Engineering an antibody Fv against a Hamiltosporidium Sm-like protein

The target was a putative U6 snRNA-associated Sm-like protein from Hamiltosporidium: MYPLTLIRISKGKNIEVELKNNDIYEGQLIECDLLMNMHLSTVVVKSLSKDPYFLEDCFLKGSVIKFVKLKENAMNKQEILEKRSQKNKVK

The starting Fv, with its heavy and light chains each numbered sequentially, was: VH: EVKLVESGGGLVKPGGSLKLSCAASGFTLSSYSMSWVRQTADKRLEWVASIFINGATKYSGSVKGRFTISRDIARNILYLQMSSLRSEDTAMYYCARADKYTRALEYWGQGTLVTVSA VL: DVVVTQTPLSLPVSLGDQASISCRSSQSLLLGFGLTRLEWYLQKPGQSPKLLIYKASDRASGVPDRFSGSGSGTDFTLKISRVEAEDLGVYYCFQTYQTPYTFGGGTKLEIK

Computed backbone of the complex, before any changes:
Amino acid sequence: MYPLTLIRISKGKNIEVELKNNDIYEGQLIECDLLMNMHLSTVVVKSLSKDPYFLEDCFLKGSVIKFVKLKENAMNKQEILEKRSQKNKVK
Amino acid sequence: EVKLVESGGGLVKPGGSLKLSCAASGFTLSSYSMSWVRQTADKRLEWVASIFINGATKYSGSVKGRFTISRDIARNILYLQMSSLRSEDTAMYYCARADKYTRALEYWGQGTLVTVSA
Amino acid sequence: DVVVTQTPLSLPVSLGDQASISCRSSQSLLLGFGLTRLEWYLQKPGQSPKLLIYKASDRASGVPDRFSGSGSGTDFTLKISRVEAEDLGVYYCFQTYQTPYTFGGGTKLEIK
């Protein structure tokens, strides 16, 4: 799991949150508090046993979160650094 | 500077098809939710469709099954593919960029007119 | 579906008057942490709509402080403390709580 400060700087970006029940919530991070409670917006929920479904807003207790994937935040930082060096096909 | 320019409007017969484009500049389409909103002659506004950052799409009931919102990230163009057009689809069509946090439509294009008439 | 209803449909004013426009939602638009998913837009003649107010009460960038929004549940109000000629046009409220997102029917602010 990423440090909380790295998660909090991803506000406004698309993230993936895997819960302890293995469901995956993919949506926009609106808010994350010091207990890792999260507000996600425009979320697609993916489960192994059910069809994906949409939530306009969802509020997750930090206690149900297994880990967070910071795809766009990590990619944006990598892209900034590599713009100075340039020409990398890895995302 | 953020700029949105719609194109592709015109006169179409009922049952026809039309593809609208919205050229975006000053930002990356993949980083924002985008919407189409239309305005009929009586000045009523109607939300038509949105595509969210994660790629999910939602449509108003009046267009679901007939319209498809999509985007070309490489060219930074938002699209609205319209099929099975009806006279009630006659409107000025705007594209708009939603704020990252509030869903408010902060930036709008000038619109492109679609007229559906026999 | 969430329905938002604006009143009045037409609001004739003299320049310098206070104006008040109402938007009523069929259900609460309030989320946790005080977030309310209601916006106000102004469309001047010949122009695209322009965001005035978001989160029911927060002014968008560049919007004069004579515009104020209030409400947090189902009843919302936009007030203009002293109407200027540049304020004329059609005002819309818009809910983004739940798809399908819906606009109010509009309120035309016009000179008596």
């Amino acid at each position: 799991m990423y440090p909380l400060t790295l998660i909090r700087i991803s506000k406004g970006k698309n993230i993936e949150v895997e819960l302890k029940n293995n469901d995956i919530y993919e949506g926009q991070l609106i808010e994350c508090d010091l207990l890792m409670n999260m507000h996600l917006s425009t979320v697609v929920v993916k489960s192994l046993s059910k069809d994906p479904y949409f939530l306009e807003d969802c509020f997750l207790k930090g206690s149900v979160i297994k880990f967070v994937k910071l795809k766009e935040n990590a990619m944006n930082k990598q892209e900034i650094l590599e713009k100075r060096s340039q020409k990398n096909k890895v995302k | 500077e953020v700029k949105l320019v719609e194109s592709g409007g015109g006169l179409v017969k009922p049952g026809g098809s039309l593809k609208l484009s919205c050229a975006a500049s000053g930002f990356t389409l993949s980083s924002y939710s985008m919407s189409w909103v239309r305005q009929t002659a009586d000045k009523r506004l109607e939300w038509v469709a949105s595509i969210f950052i994660n790629g999910a799409t939602k449509y108003s009931g009046s267009v679901k099954g007939r319209f498809t919102i999509s985007r070309d990230i490489a060219r930074n163009i938002l699209y609205l593919q319209m099929s099975s057009l009806r006279s009630e689809d006659t409107a000025m069509y705007y594209c708009a960029r939603a704020d990252k946090y509030t869903r408010a439509l902060e930036y709008w294009g000038q619109g492109t007119l679609v007229t559906v008439s026999a | 579906d969430v329905v938002v209803t604006q009143t009045p449909l037409s609001l004739p004013v003299s320049l310098g008057d206070q104006a008040s426009i109402s938007c009523r939602s069929s259900q609460s638009l309030l989320l946790g942490f005080g977030l309310t998913r209601l916006e106000w837009y102004l469309q001047k003649p010949g122009q695209s709509p322009k965001l005035l107010i978001y989160k029911a009460s927060d002014r968008a960038s560049g919007v004069p402080d004579r515009f104020s929004g209030s409400g947090s549940g189902t009843d919302f109000t936009l007030k203009i403390s002293r109407v200027e000629a540049e304020d004329l046009g059609v005002y819309y409220c818009f809910q983004t709580y739940q798809t399908p997102y819906t606009f109010g029917g509009g309120t035309k602010l016009e000179i008596k």

All structures and binding outcomes here were computed, and none came from experiment.

The first design combined heavy S31→D, A98→G and R103→H and was predicted to weaken binding greatly relative to its parent, the starting Fv. Of the replaced residues, only heavy R103 had made steady contacts, hydrogen bonding to target S41 and the E56 backbone and forming salt bridges with E56 and D57. Histidine, shorter and mostly uncharged, probably could not serve this acidic patch, although no reliable pose emerged to confirm it.

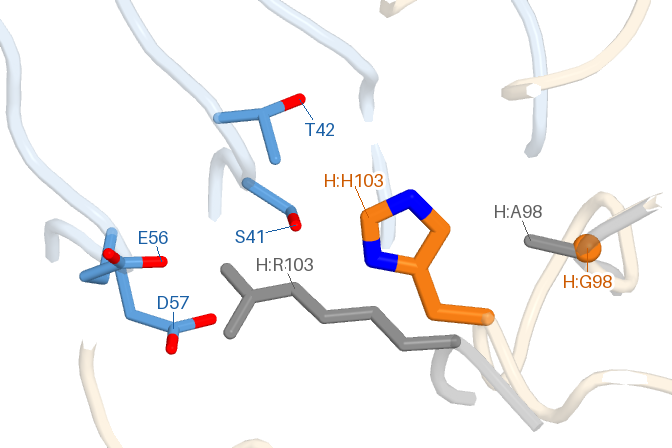
Heavy R103→H and A98→G with target S41, E56 and D57, showing old side chains in gray, new ones in orange and target residues in blue. These views use one predicted model apiece and draw its polar contacts as dashes; the text goes by what most predictions agree on, which may be fewer bonds.

Heavy N54→R with light Y101→A was also predicted to weaken binding sharply. Heavy N54 had hydrogen bonded to the target backbone at E26 and T42, and light Y101 to target E56. The new pose was uncertain, but backbone bonds demand a precise reach that arginine may have overshot.

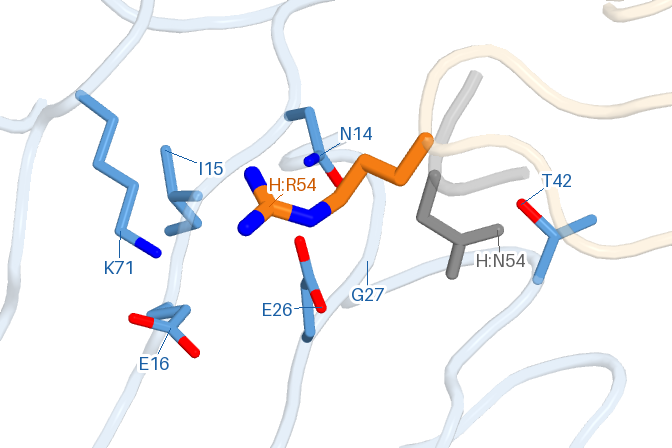
Heavy N54→R with target E26, G27 and T42.

Heavy N54→Y with light L31→Y and Y101→K was predicted to weaken binding severely, leaving no dependable pose. The same hydrogen-bonding side chains were replaced, along with a leucine that had rested on target D57. A bulky ring may have been another poor substitute for the compact asparagine.

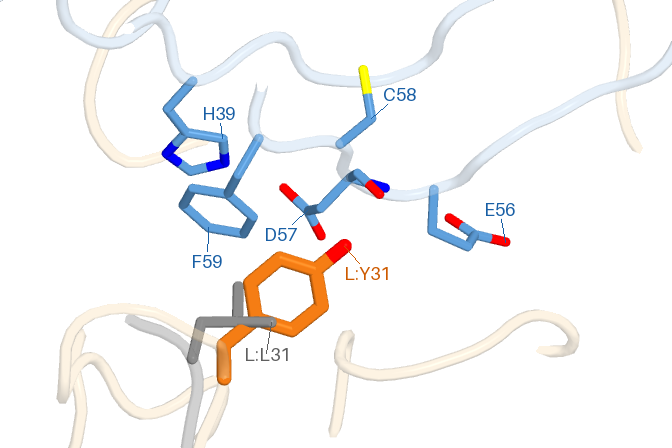
Light L31→Y with target H39, D57 and F59.

Heavy S31→D, I53→L and K100→Y together were predicted to strengthen binding, and this design became the parent. Heavy L53 kept the packing on target N14 and Q28 and added K13, while heavy D31 only grazed the surface. Heavy Y100 gave up a backbone hydrogen bond to target Q28 but covered K11, G12 and I30, and heavy Y101 moved from target K11 and G12 onto I30. Burying that hydrophobic isoleucine plausibly helped, though no single substitution could be credited.

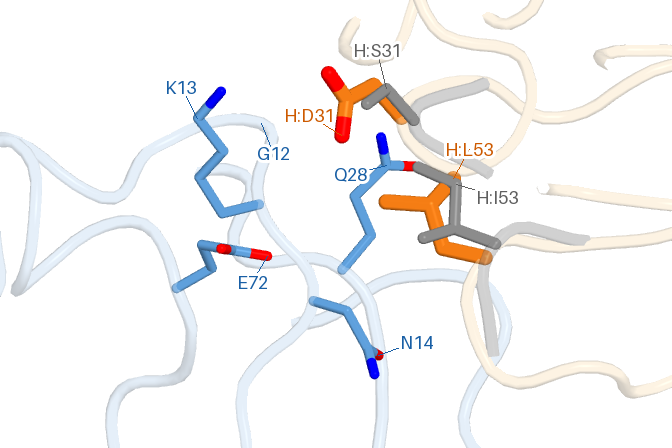
Heavy I53→L and S31→D with target G12, K13, N14 and Q28.

Applied to the new parent, heavy L53→W, A56→L and K58→V were predicted to weaken binding. The tryptophan gained a hydrogen bond to target Q28, but the pose shifted and heavy N54 lost its bonds to the target backbone. Heavy V58 also scarcely reached target F54, where the lysine had packed. The larger side chains may have made their contacts at a neighbor's expense.

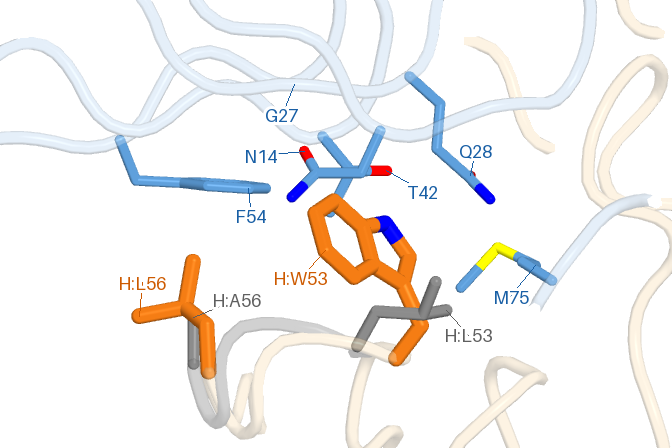
Heavy L53→W and A56→L with target N14, Q28, T42 and F54.

Pairing heavy Y100→N with light R37→H was predicted to weaken binding. Heavy N100 recovered the backbone bond to target Q28 but lost the ring's packing on K11, G12 and I30. The salt bridges from light R37 to target D57 and from heavy R103 to target E56 also disappeared, so lost packing, lost charge pairing or both could have been responsible.

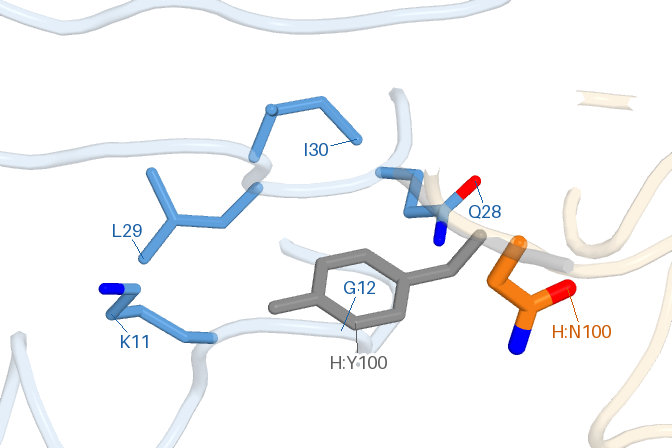
Heavy Y100→N with target K11, G12, Q28 and I30.

Light L31→G with G32→D was predicted to strengthen binding, and both were carried forward. Neither new residue touched the target steadily, but light F33 gained packing on target C58 and on D57, the leucine's former partner. Removing the leucine may have let the ring settle closer. Target E56 lost its salt bridge to heavy R103 and its hydrogen bond to light Y101, suggesting that both were dispensable.

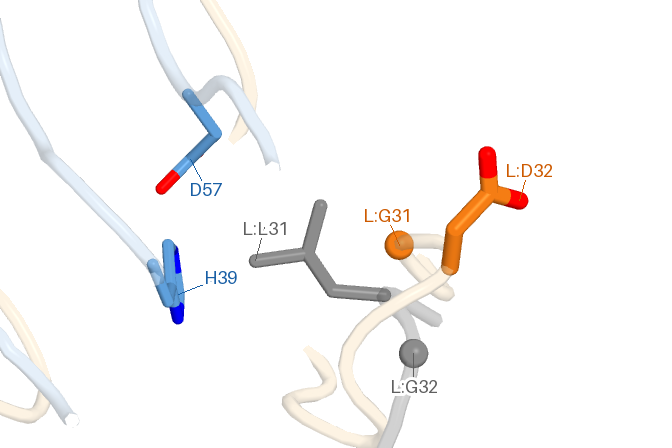
Light L31→G and G32→D with target H39 and D57.

Heavy F52→V with light F33→V was predicted to weaken binding greatly. In the parent, heavy F52 lay against target T42 and F54, and light F33 spread over target H39, D57, C58 and F59. No trustworthy pose resulted, but valine was probably too small to replace one or both rings.

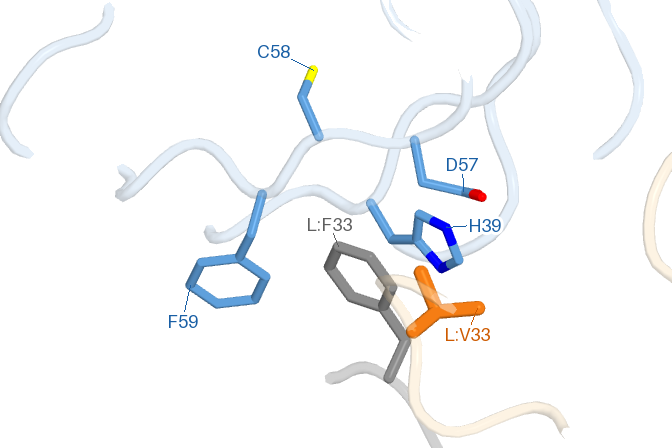
Light F33→V with target H39, D57, C58 and F59.

A design bearing heavy R103→F and light Y101→N was predicted to weaken binding drastically and could not be placed reliably. Light Y101 by then only brushed target E56, making the arginine the likelier loss. A phenylalanine side chain can neither hydrogen bond to target S41 nor pair with the charge of D57.

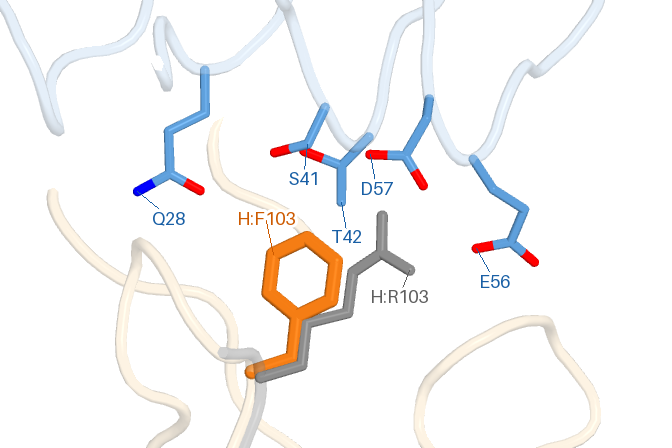
Heavy R103→F with target S41, E56 and D57.

Heavy L53→G and Y100→F with light R37→K were predicted to weaken binding severely, with no clear pose. Glycine removed the side chain that had packed on target K13, N14 and Q28. The other substitutions looked conservative, but could have disturbed the contacts with target I30 and D57.

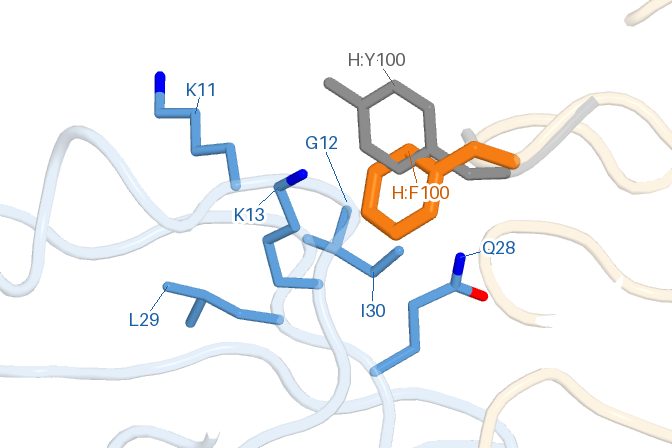
Heavy Y100→F with target K11, G12 and I30.

Combining heavy S33→F and F52→N was predicted to weaken binding sharply. The ring against target T42 and F54 was removed, and another was added where serine had just reached target Q28. Lost packing and crowding were both plausible, but the pose was too uncertain to distinguish them.

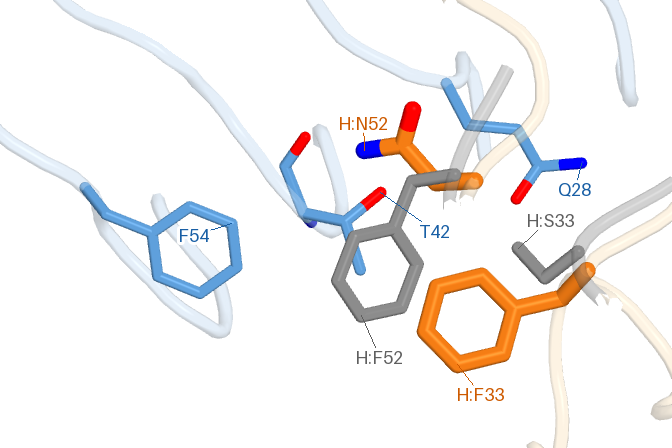
Heavy F52→N and S33→F with target Q28, T42 and F54.

Heavy L53→R and Y101→L with light Y97→M were predicted to weaken binding greatly. Heavy L53 had packed beside target K13, where an arginine might be repelled. Heavy Y101 had covered target I30, and light Y97 had skimmed target E56. Without a credible pose, the cause stayed open.

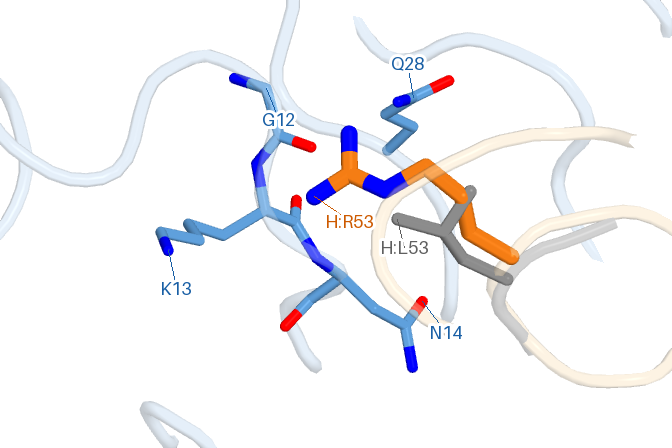
Heavy L53→R with target K13, N14 and Q28.

Heavy R103→H with light T99→S was predicted to weaken binding steeply and gave no settled pose. Serine kept a hydroxyl but lacked the methyl group that may have helped light T99 pack on target E56. Still, every design replacing heavy R103 had fared very poorly, which pointed toward the arginine.

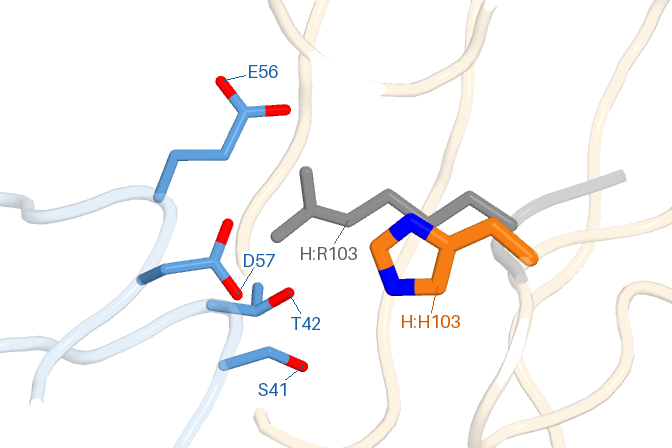
Heavy R103→H with target S41, E56 and D57.

Together, heavy L53→G and A56→K were predicted to weaken binding severely. The complex could not be modelled with confidence, but the leucine's packing was gone, and a long, charged lysine may have fitted badly where alanine had met target F54.

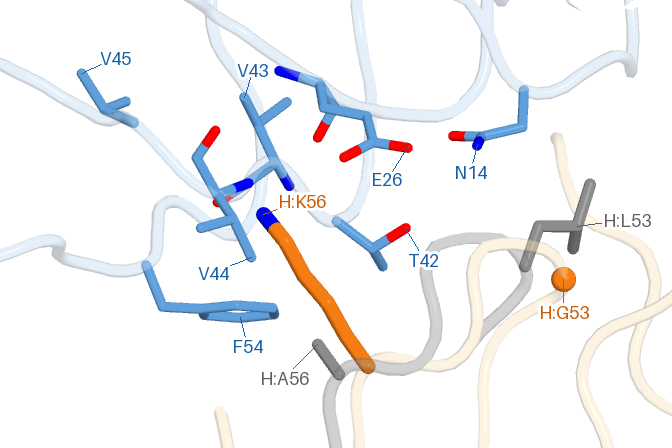
Heavy L53→G and A56→K with target N14, T42 and F54.

Heavy L53→S with light T99→A was predicted to weaken binding. Serine still touched target Q28 but no longer K13 or N14, and alanine kept only the backbone hydrogen bond to target E56. Heavy R103 regained its salt bridge to that glutamate, apparently too little to compensate.

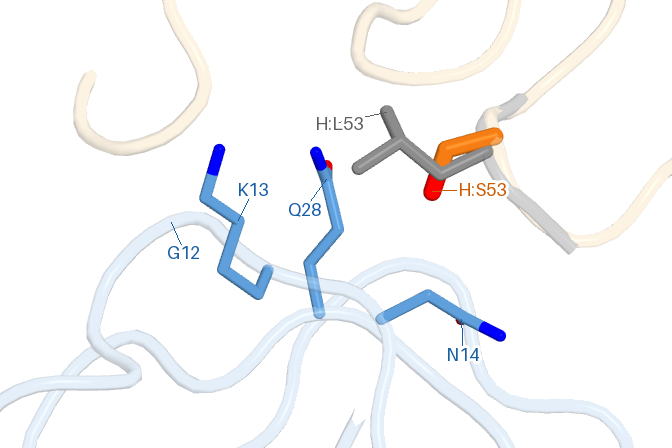
Heavy L53→S with target K13, N14 and Q28.

Heavy L53→I with Y101→Q was predicted to leave binding about unchanged, and the parent was retained. Isoleucine reached the same target residues as leucine, while glutamine barely met target I30. Unless opposing effects cancelled, either aliphatic residue served at heavy 53, and the ring at heavy 101 was not essential.

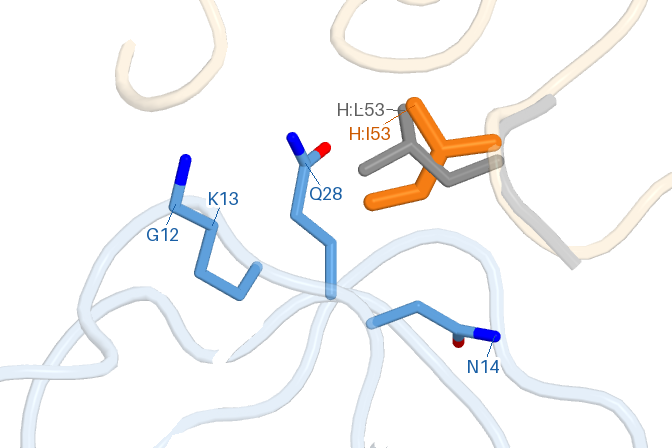
Heavy L53→I with target K13, N14 and Q28.

Heavy K58→R with light L35→F was predicted to strengthen binding, and both were kept. Arginine packed on target F54 as lysine had, and light F35 made no steady contact where leucine had grazed target H39. Heavy R103 gained packing on target E56, while light F33 lost it on target C58. These small changes did not clearly explain the gain.

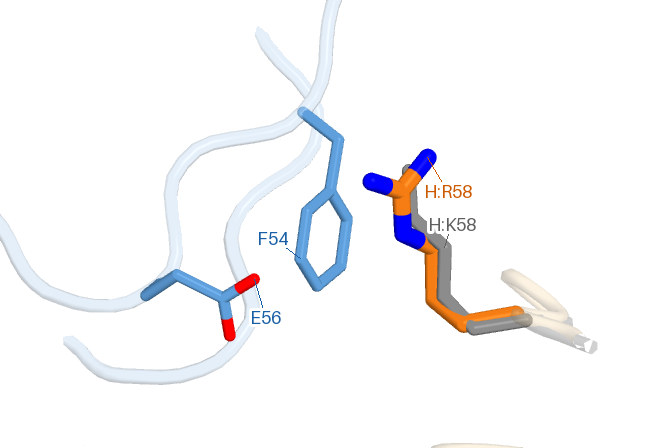
Heavy K58→R with target F54 and E56.

This design was the best overall and was predicted to bind far more strongly than the starting Fv. It carried heavy S31→D, I53→L, K58→R and K100→Y and light L31→G, G32→D and L35→F: VH: EVKLVESGGGLVKPGGSLKLSCAASGFTLSDYSMSWVRQTADKRLEWVASIFLNGATRYSGSVKGRFTISRDIARNILYLQMSSLRSEDTAMYYCARADYYTRALEYWGQGTLVTVSA VL: DVVVTQTPLSLPVSLGDQASISCRSSQSLLGDFGFTRLEWYLQKPGQSPKLLIYKASDRASGVPDRFSGSGSGTDFTLKISRVEAEDLGVYYCFQTYQTPYTFGGGTKLEIK

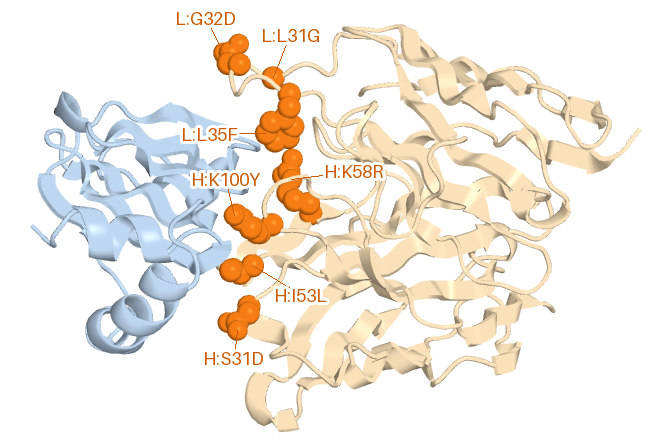
The final complex, with the target in pale blue, the binder in pale orange and side chains that differ from the start as orange spheres.

Because no substitution was tested alone, the preferences at each position remained inferences. Around target E56 and D57, the predictions favored arginines at heavy 103 and light 37, both paired with the aspartate, and a threonine at light 99 to hydrogen bond with the glutamate. They also favored a compact asparagine at heavy 54 against the target backbone at E26 and T42.

For packing, the predictions favored aromatic rings at heavy 52 against target T42 and F54, at heavy 100 against target G12 and I30, and at light 33 against target H39, D57 and F59, with light G31 and D32 alongside. Leucine or isoleucine suited heavy 53, while a small alanine at heavy 56 and a long arginine at heavy 58 suited target F54. The predictions disfavored replacing heavy R103, heavy N54 or light R37, trading those rings for small side chains, and making heavy 53 tiny, charged or very bulky.